# Designing a minibinder for ferredoxin

Target, ferredoxin: MAQNWYPIIKEDLCVGCGTCVEFCPHGVYAKGEDMVPQVIAPENCVEFCRGCAKACPVEAIVYFGDDEN

Starting binder: GSSSKALSEATRRRIYRIARRYTRRVVAIKDRVIARVEENGGEGAEEALEEYRREAERIAREAEEESEEVAEIIRRVIRAEYAVIVRRLFPSP

Backbone model:
């Protein structure tokens, strides 16, 4: 896929709170079966947006395309 | 967020497994109070926040009895879920 920026959830750090799903206004995430969110529409993410990572209480989110990865 | 201490893999797995159990309880309270207020046309939002605060504080105290690591995670979760409740039940113009 030709996306330049989208979130990646580090599942081993995720506690399943779903805050990122509630935070994102662009429909990037959906709830998963065991509470771990799924990135269902990475193409909807806004380039260089870091809002969901800032909202994550356990800092489980990084981004594809981030030079700091 | 502050850096965490280095932990063995087994200890980290145990802490996160416990934290997920507490997180499920916090999320369940948030979902329940939001659903109730939305089903009642927005009535009772302030009471819902107070119920969440009371129940979450009880959960936080239980988490403190597990370990400092679990408690830190759960306090952060409680704050994040509180913000969700406020956003849903007290929408800004």
């Amino acid at each position: 896929m030709a996306q330049n920026w989208y979130p990646i959830i580090k599942e081993d750090l995720c506690v399943g709170c779903g805050t990122c799903v509630e935070f994102c206004p662009h429909g990037v995430y959906a709830k998963g079966e065991d509470m771990v969110p799924q990135v269902i529409a990475p193409e909807n993410c806004v380039e260089f947006c870091r809002g969901c990572a800032k909202a994550c209480p356990v800092e489980a989110i990084v981004y594809f395309g981030d030079d700091e990865n | 967020g502050s850096s965490s201490k280095a932990l063995s893999e087994a200890t980290r797995r145990r802490i996160y497994r416990i934290a997920r159990r507490y997180t499920r309880r916090v999320v369940a309270i948030k979902d329940r109070v939001i659903a109730r207020v939305e089903e009642n046309g927005g009535e009772g939002a302030e009471e819902a926040l107070e119920e969440y605060r009371r129940e979450a504080e009880r959960i936080a105290r239980e988490a403190e009895e597990e370990s400092e690591e679990v408690a830190e995670i759960i306090r952060r979760v409680i704050r994040a879920e509180y913000a969700v409740i406020v956003r849903r039940l007290f929408p800004s113009p």

Every structure and binding effect here comes from computation, and none has been measured.

## T to N at position 23

What does N do here, in the binder's first helix? It is predicted to destabilize the complex greatly. T23 rests against target V15 and C17, whereas the variant has no reliable pose. The more polar N probably suits this nonpolar patch poorly. The starting design remains the running best.

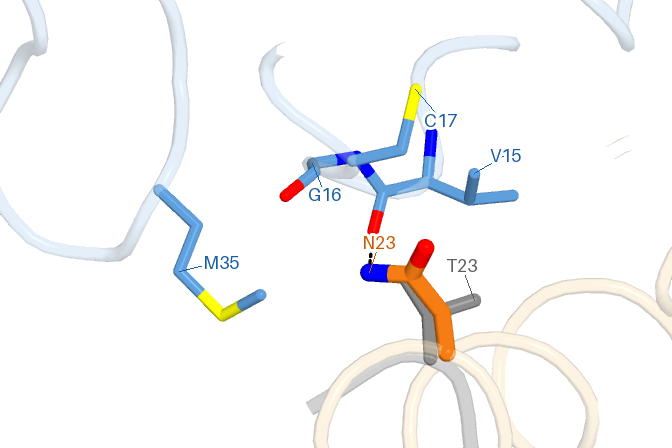
T to N at position 23 near target V15, C17 and M35, with the old side chain gray, the new one orange and target residues blue. Throughout, dashed lines are the polar contacts of just the one model drawn; the description keeps to bonds found in a majority of the models.

## G to V at position 1, T to W at position 23

How do two larger side chains fare? Strong destabilization is predicted, and neither is kept. G1 only grazes target E59, so the likelier cause is W crowding target V15 and C17, though the variant cannot be placed with confidence.

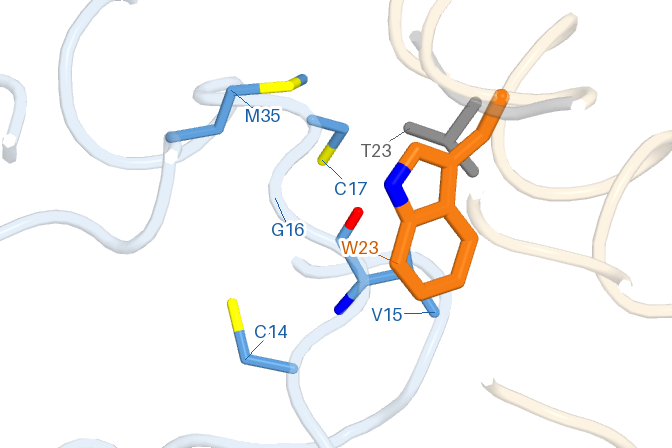
T to W at position 23, overlaid on the earlier pose, near target V15 and C17.

## R to K at position 24, R to L at position 88

What follows from replacing these arginines? Predicted stability is essentially unchanged, and neither mutation is adopted. K24 lies against target M35 as R24 does. L88 gives up the salt bridge to target E22, which therefore seems dispensable.

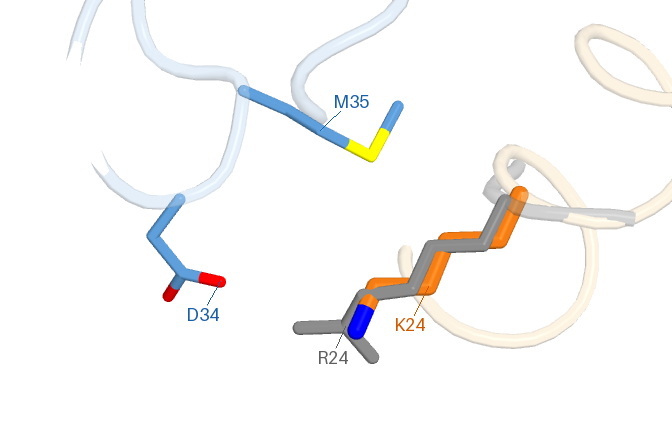
R to K at position 24, beside target D34 and M35.

## R to H at position 20, T to I at position 23

How does the first helix take this pair? The mutations are predicted to destabilize the complex severely and are dropped. No dependable pose emerges. H may be too short for R20's hydrogen bonds to the backbone of target E11 and C14, or I too bulky beside target V15 and C17.

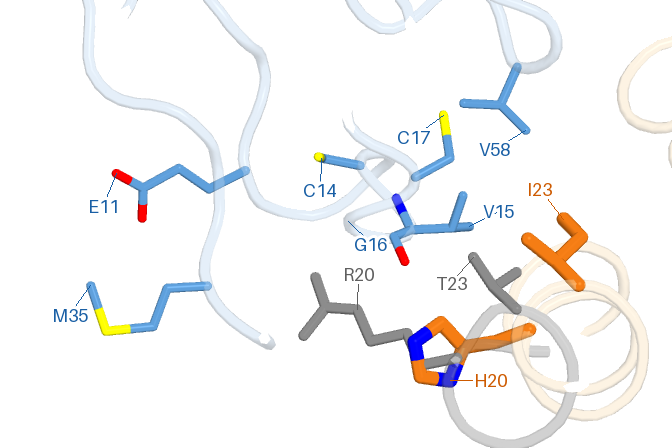
R to H at position 20 and T to I at position 23, near target E11, C14, V15 and C17.

## I to K at position 18

Does a charge here matter? Predicted stability barely moves, and I18 stays. Neither side chain makes lasting contact with the target, which probably explains the tolerance.

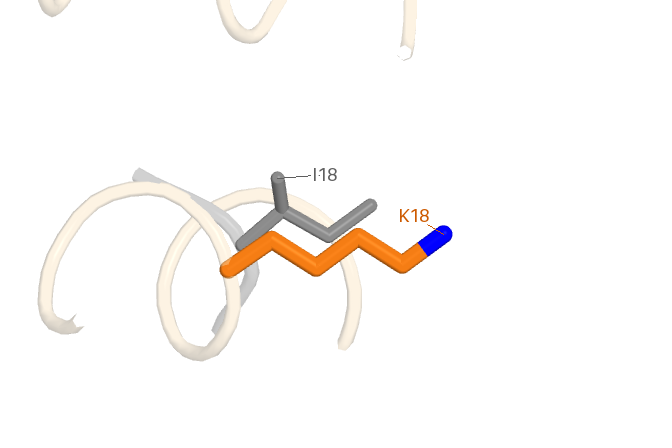
I to K at position 18, with no target residue close enough to draw.

## T to R at position 23, R to Q at position 76

What comes of mutating the first and third helices together? The prediction is a large destabilization, so both mutations are discarded. The pose becomes uncertain, leaving T23's packing on target V15 and C17 and R76's on target P57 in doubt. Either mutation could be responsible.

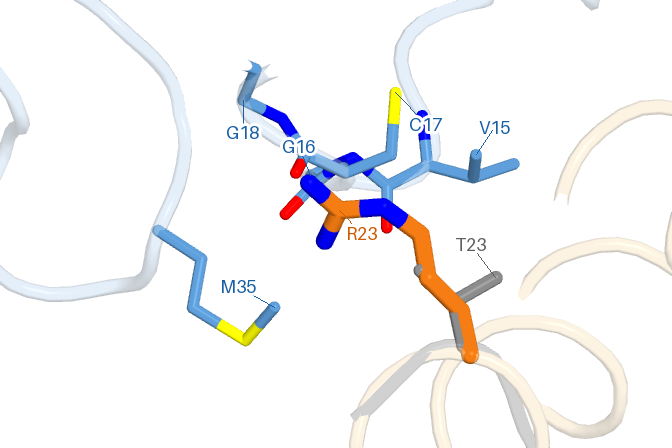
T to R at position 23, overlaid on the earlier pose, near target V15 and C17.

## R to K at position 12, A to N at position 80

What is the effect of this pair? It is predicted to destabilize the complex and is not kept. R12 has no persistent target contact, while A80 nestles against target T19 and P57. The larger, polar N is thus the likelier cause, although the variant has no trustworthy pose.

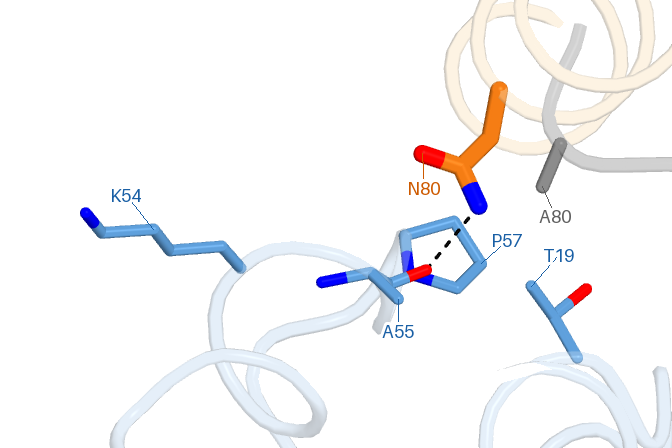
A to N at position 80, near target T19, A55 and P57.

## A to E at position 19, R to H at position 76

How does a shift toward negative charge play out? Destabilization is predicted, and the running best stands. E19 still skims target V15, H76 still meets target P57, and binder I73 gains target V58. However, binder Y16 leaves target L13 and V15, and R20 loses its hydrogen bond to target E11's backbone. The acidic target may disfavor either mutation.

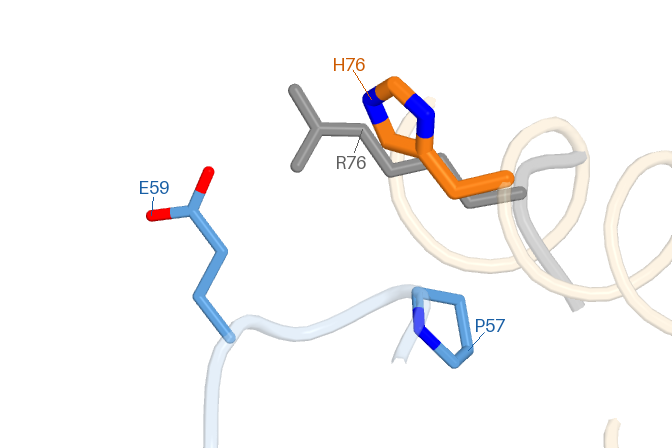
R to H at position 76, near target P57 and E59.

## G to R at position 1

What does a positive side chain do at the N-terminus? It leaves predicted stability about the same and is not retained. G1's glancing contact with target E59 disappears, and R1 finds no steady partner.

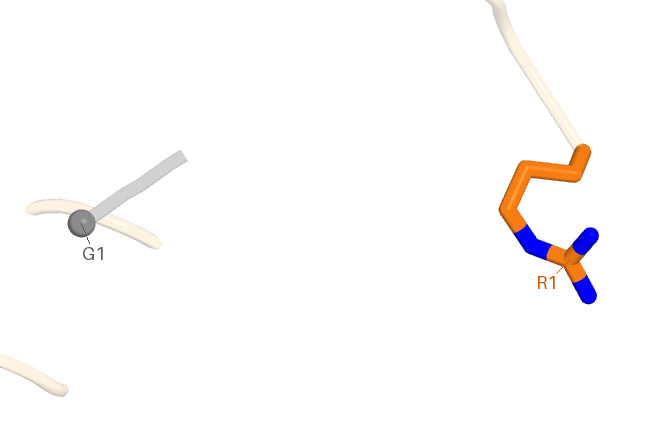
G to R at position 1, with the old binder overlaid on the new pose and no target residue near enough to show.

## G to S at position 1, Y to R at position 16

How does the complex respond to these two? They are predicted to stabilize it, and the variant becomes the running best. Y16 packs against target L13 and V15, whereas R16 lies along target D12 and hydrogen-bonds to its backbone. S1 has no lasting contact, so R16, positive beside an acidic loop, is the probable contributor.

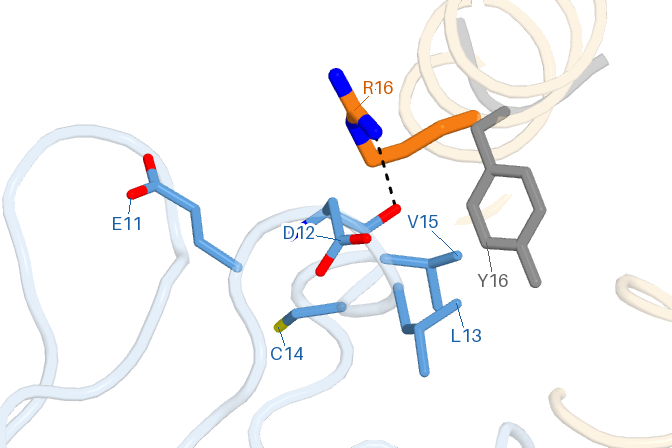
Y to R at position 16, near target E11, D12, L13 and V15.

## A to L at position 80

What does a larger nonpolar residue do here? It is predicted to destabilize the complex, so A80 stays. L80 touches target T19 as well as P57, and binder R16, I73 and V77 gain packing, but binder E81 loses its hydrogen bond to target T19. The extra bulk may displace the third helix.

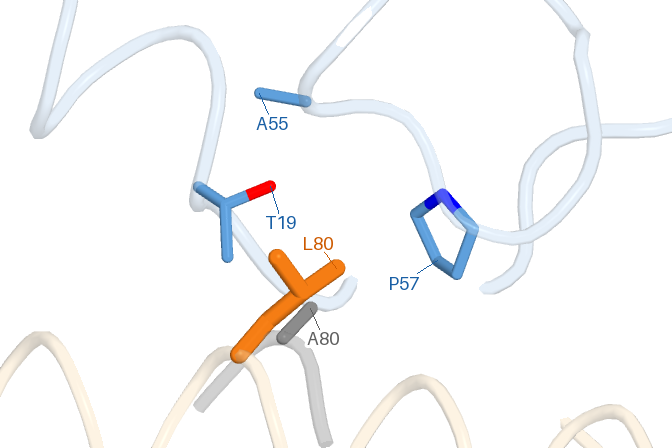
A to L at position 80, near target T19, A55 and P57.

## R to F at position 16, D to M at position 31

What if two charged residues turn nonpolar? The complex is destabilized in the prediction, and both are left behind. M31 removes a like-charge encounter with target E22. F16 returns to target L13 and V15, as Y did, giving up the backbone hydrogen bond to target D12. This supports a preference for R at position 16 without isolating it.

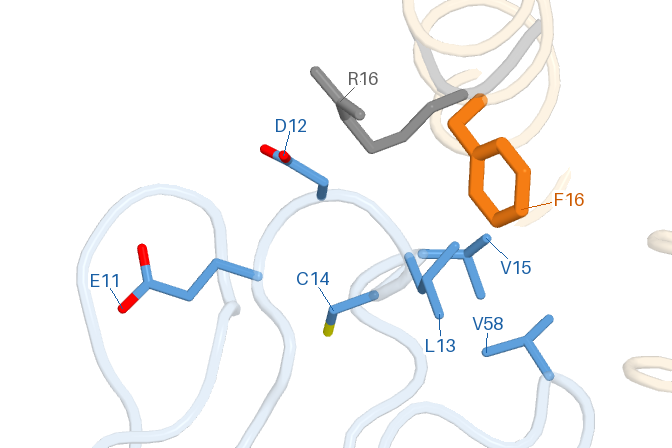
R to F at position 16, near target D12, L13 and V15.

## K to P at position 5

Does stiffening the N-terminal loop matter? The predicted effect is negligible, and K5 stays. In this design, neither residue holds a contact with the target.

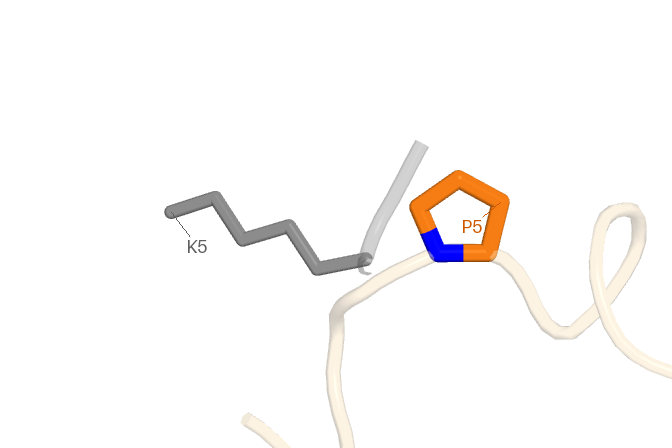
K to P at position 5, with the old binder overlaid on the new pose and no target residue near enough to show.

## R to I at position 76

How does a branched hydrophobic residue fare here? It is predicted to destabilize the complex sharply and is dropped. Both side chains pack against target P57, so the contacts do not explain the result. R's positive charge near target E59 may matter.

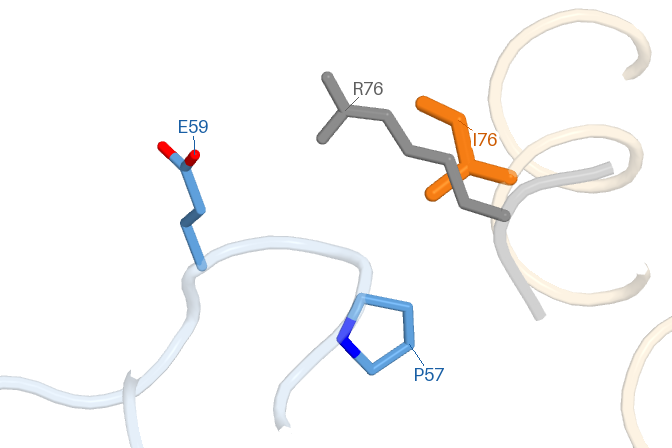
R to I at position 76, near target P57 and E59.

## S to Y at position 4, A to I at position 83

What does added bulk at these distant sites do? Together the mutations are predicted to stabilize the complex, and both join the running best. Unlike S4, Y4 packs against target L13 and V58 and hydrogen-bonds to L13's backbone. Binder K5 now meets target L13 and forms a salt bridge with target E59, while binder R12 forms one with target D12. Position 83 has no steady contact before or after, so Y4 plausibly leads by anchoring the loop.

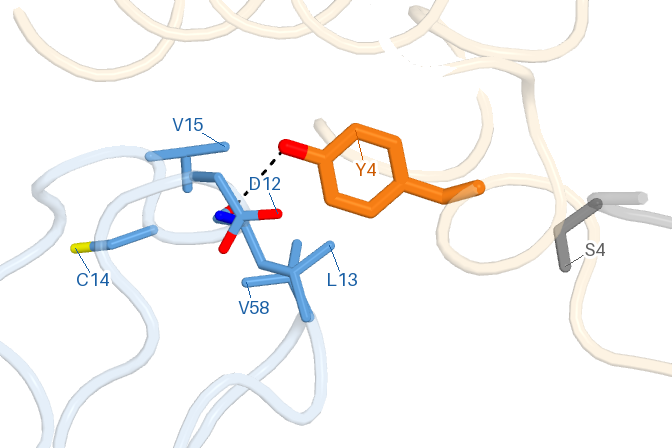
S to Y at position 4, with the old binder overlaid on the new pose, near target L13 and V58.

## R to V at position 76

What happens with a small nonpolar residue here? Severe destabilization is predicted, and R76 stays. R lies against target P57, while the V variant has no convincing pose. Like I, V lacks R's reach and charge, either of which may be needed.

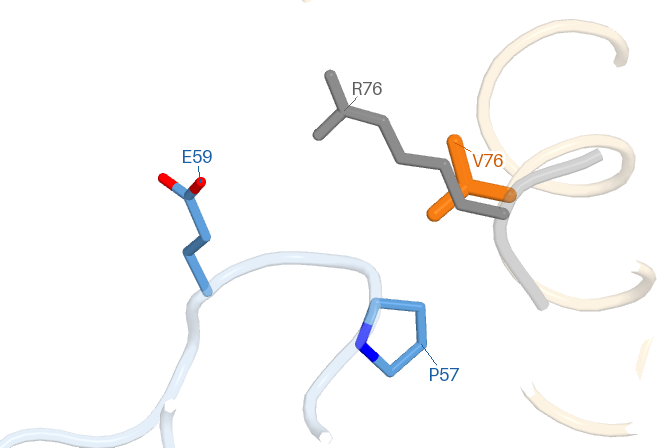
R to V at position 76, near target P57 and E59.

## E to Q at position 81

What does swapping an acid for its amide do? It is predicted to stabilize the complex, making this variant the running best. Q81 keeps the hydrogen bond to target T19 and adds one to target C17's backbone. An amide can donate a hydrogen bond where a carboxylate cannot, and shedding negative charge may also help.

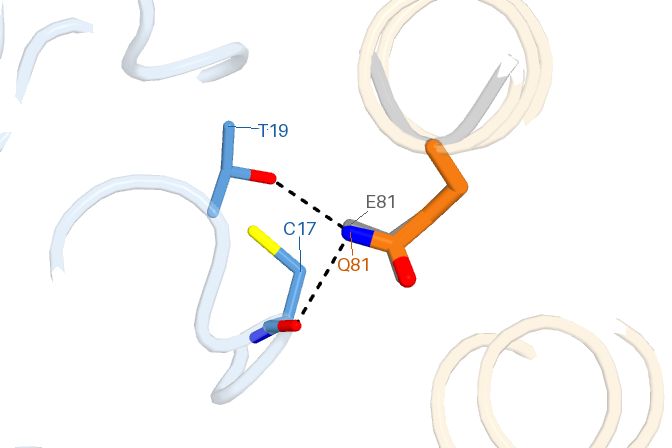
E to Q at position 81, beside target C17 and T19.

## S to P at position 2

What does proline do this near the N-terminus? Predicted stability holds roughly level, and S2 stays. Neither residue engages the target consistently.

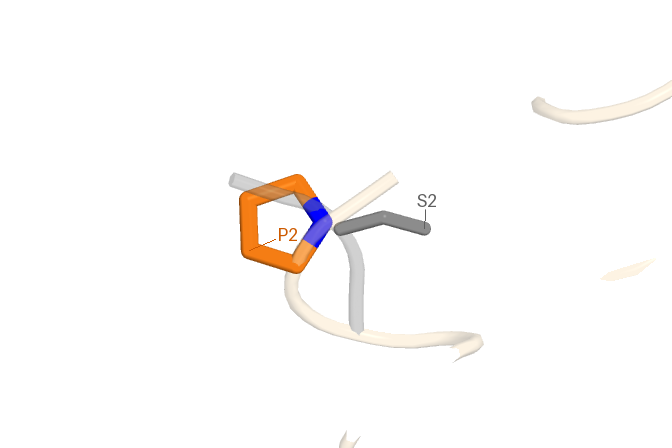
S to P at position 2, with no target residue close enough to draw.

## A to L at position 80, R to I at position 87

How do these third-helix mutations combine? They are predicted to destabilize the complex greatly, and neither is kept. L80 spreads from target T19 onto A55 and P57. R87 packs on target F23 and hydrogen-bonds to its backbone, whereas I87 only brushes it. Despite some new packing elsewhere, binder Y4 loses target L13 and V58. L80 alone was already unfavorable, and losing R87 may compound that.

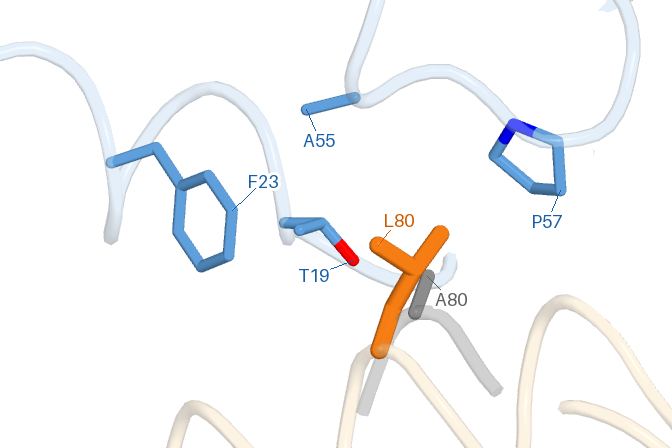
A to L at position 80, near target T19, F23, A55 and P57.

## The best design

The overall best carries G to S at position 1, S to Y at position 4, Y to R at position 16, E to Q at position 81 and A to I at position 83. Its complex is predicted to be far more stable than the starting one, with a confidently modelled interface.

Final binder: SSSYKALSEATRRRIRRIARRYTRRVVAIKDRVIARVEENGGEGAEEALEEYRREAERIAREAEEESEEVAEIIRRVIRAQYIVIVRRLFPSP

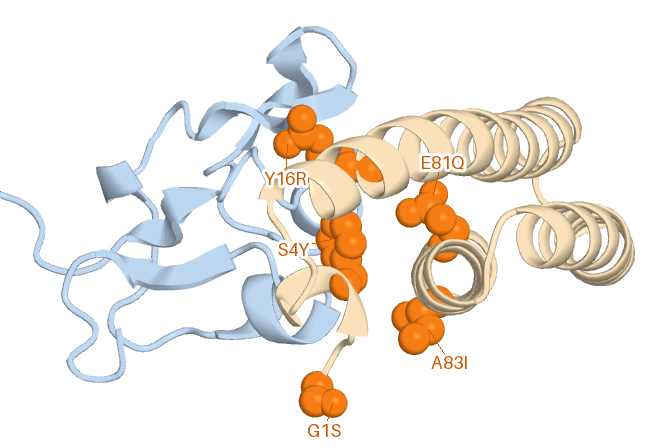
The whole final complex, with the target pale blue, the binder pale orange and side chains that differ from the start as orange spheres.

## What ferredoxin wants from a binder

Along the first helix, the predictions favor long, positive side chains: R12, R16 and R20 facing target E11, D12 and C14, with R20 and R24 also pairing with target D34. Binder T23 and V27 cover target C17. In the N-terminal loop, aromatic Y4 covers target L13 and V58 while K5 reaches target E59.

On the third helix, they favor R76 against target P57, a small A80 against target T19, and the amide Q81 bonding to target C17 and T19. Nonpolar I73 and V77 pack against target V15, V58, C17 and P57, and in the final model binder I83, V84 and R87 gather around target F23.

The predictions argue against replacing T23, enlarging A80 or putting a branched nonpolar residue at position 76. More packing alone does not ensure a more stable modelled complex, especially when it costs hydrogen bonds.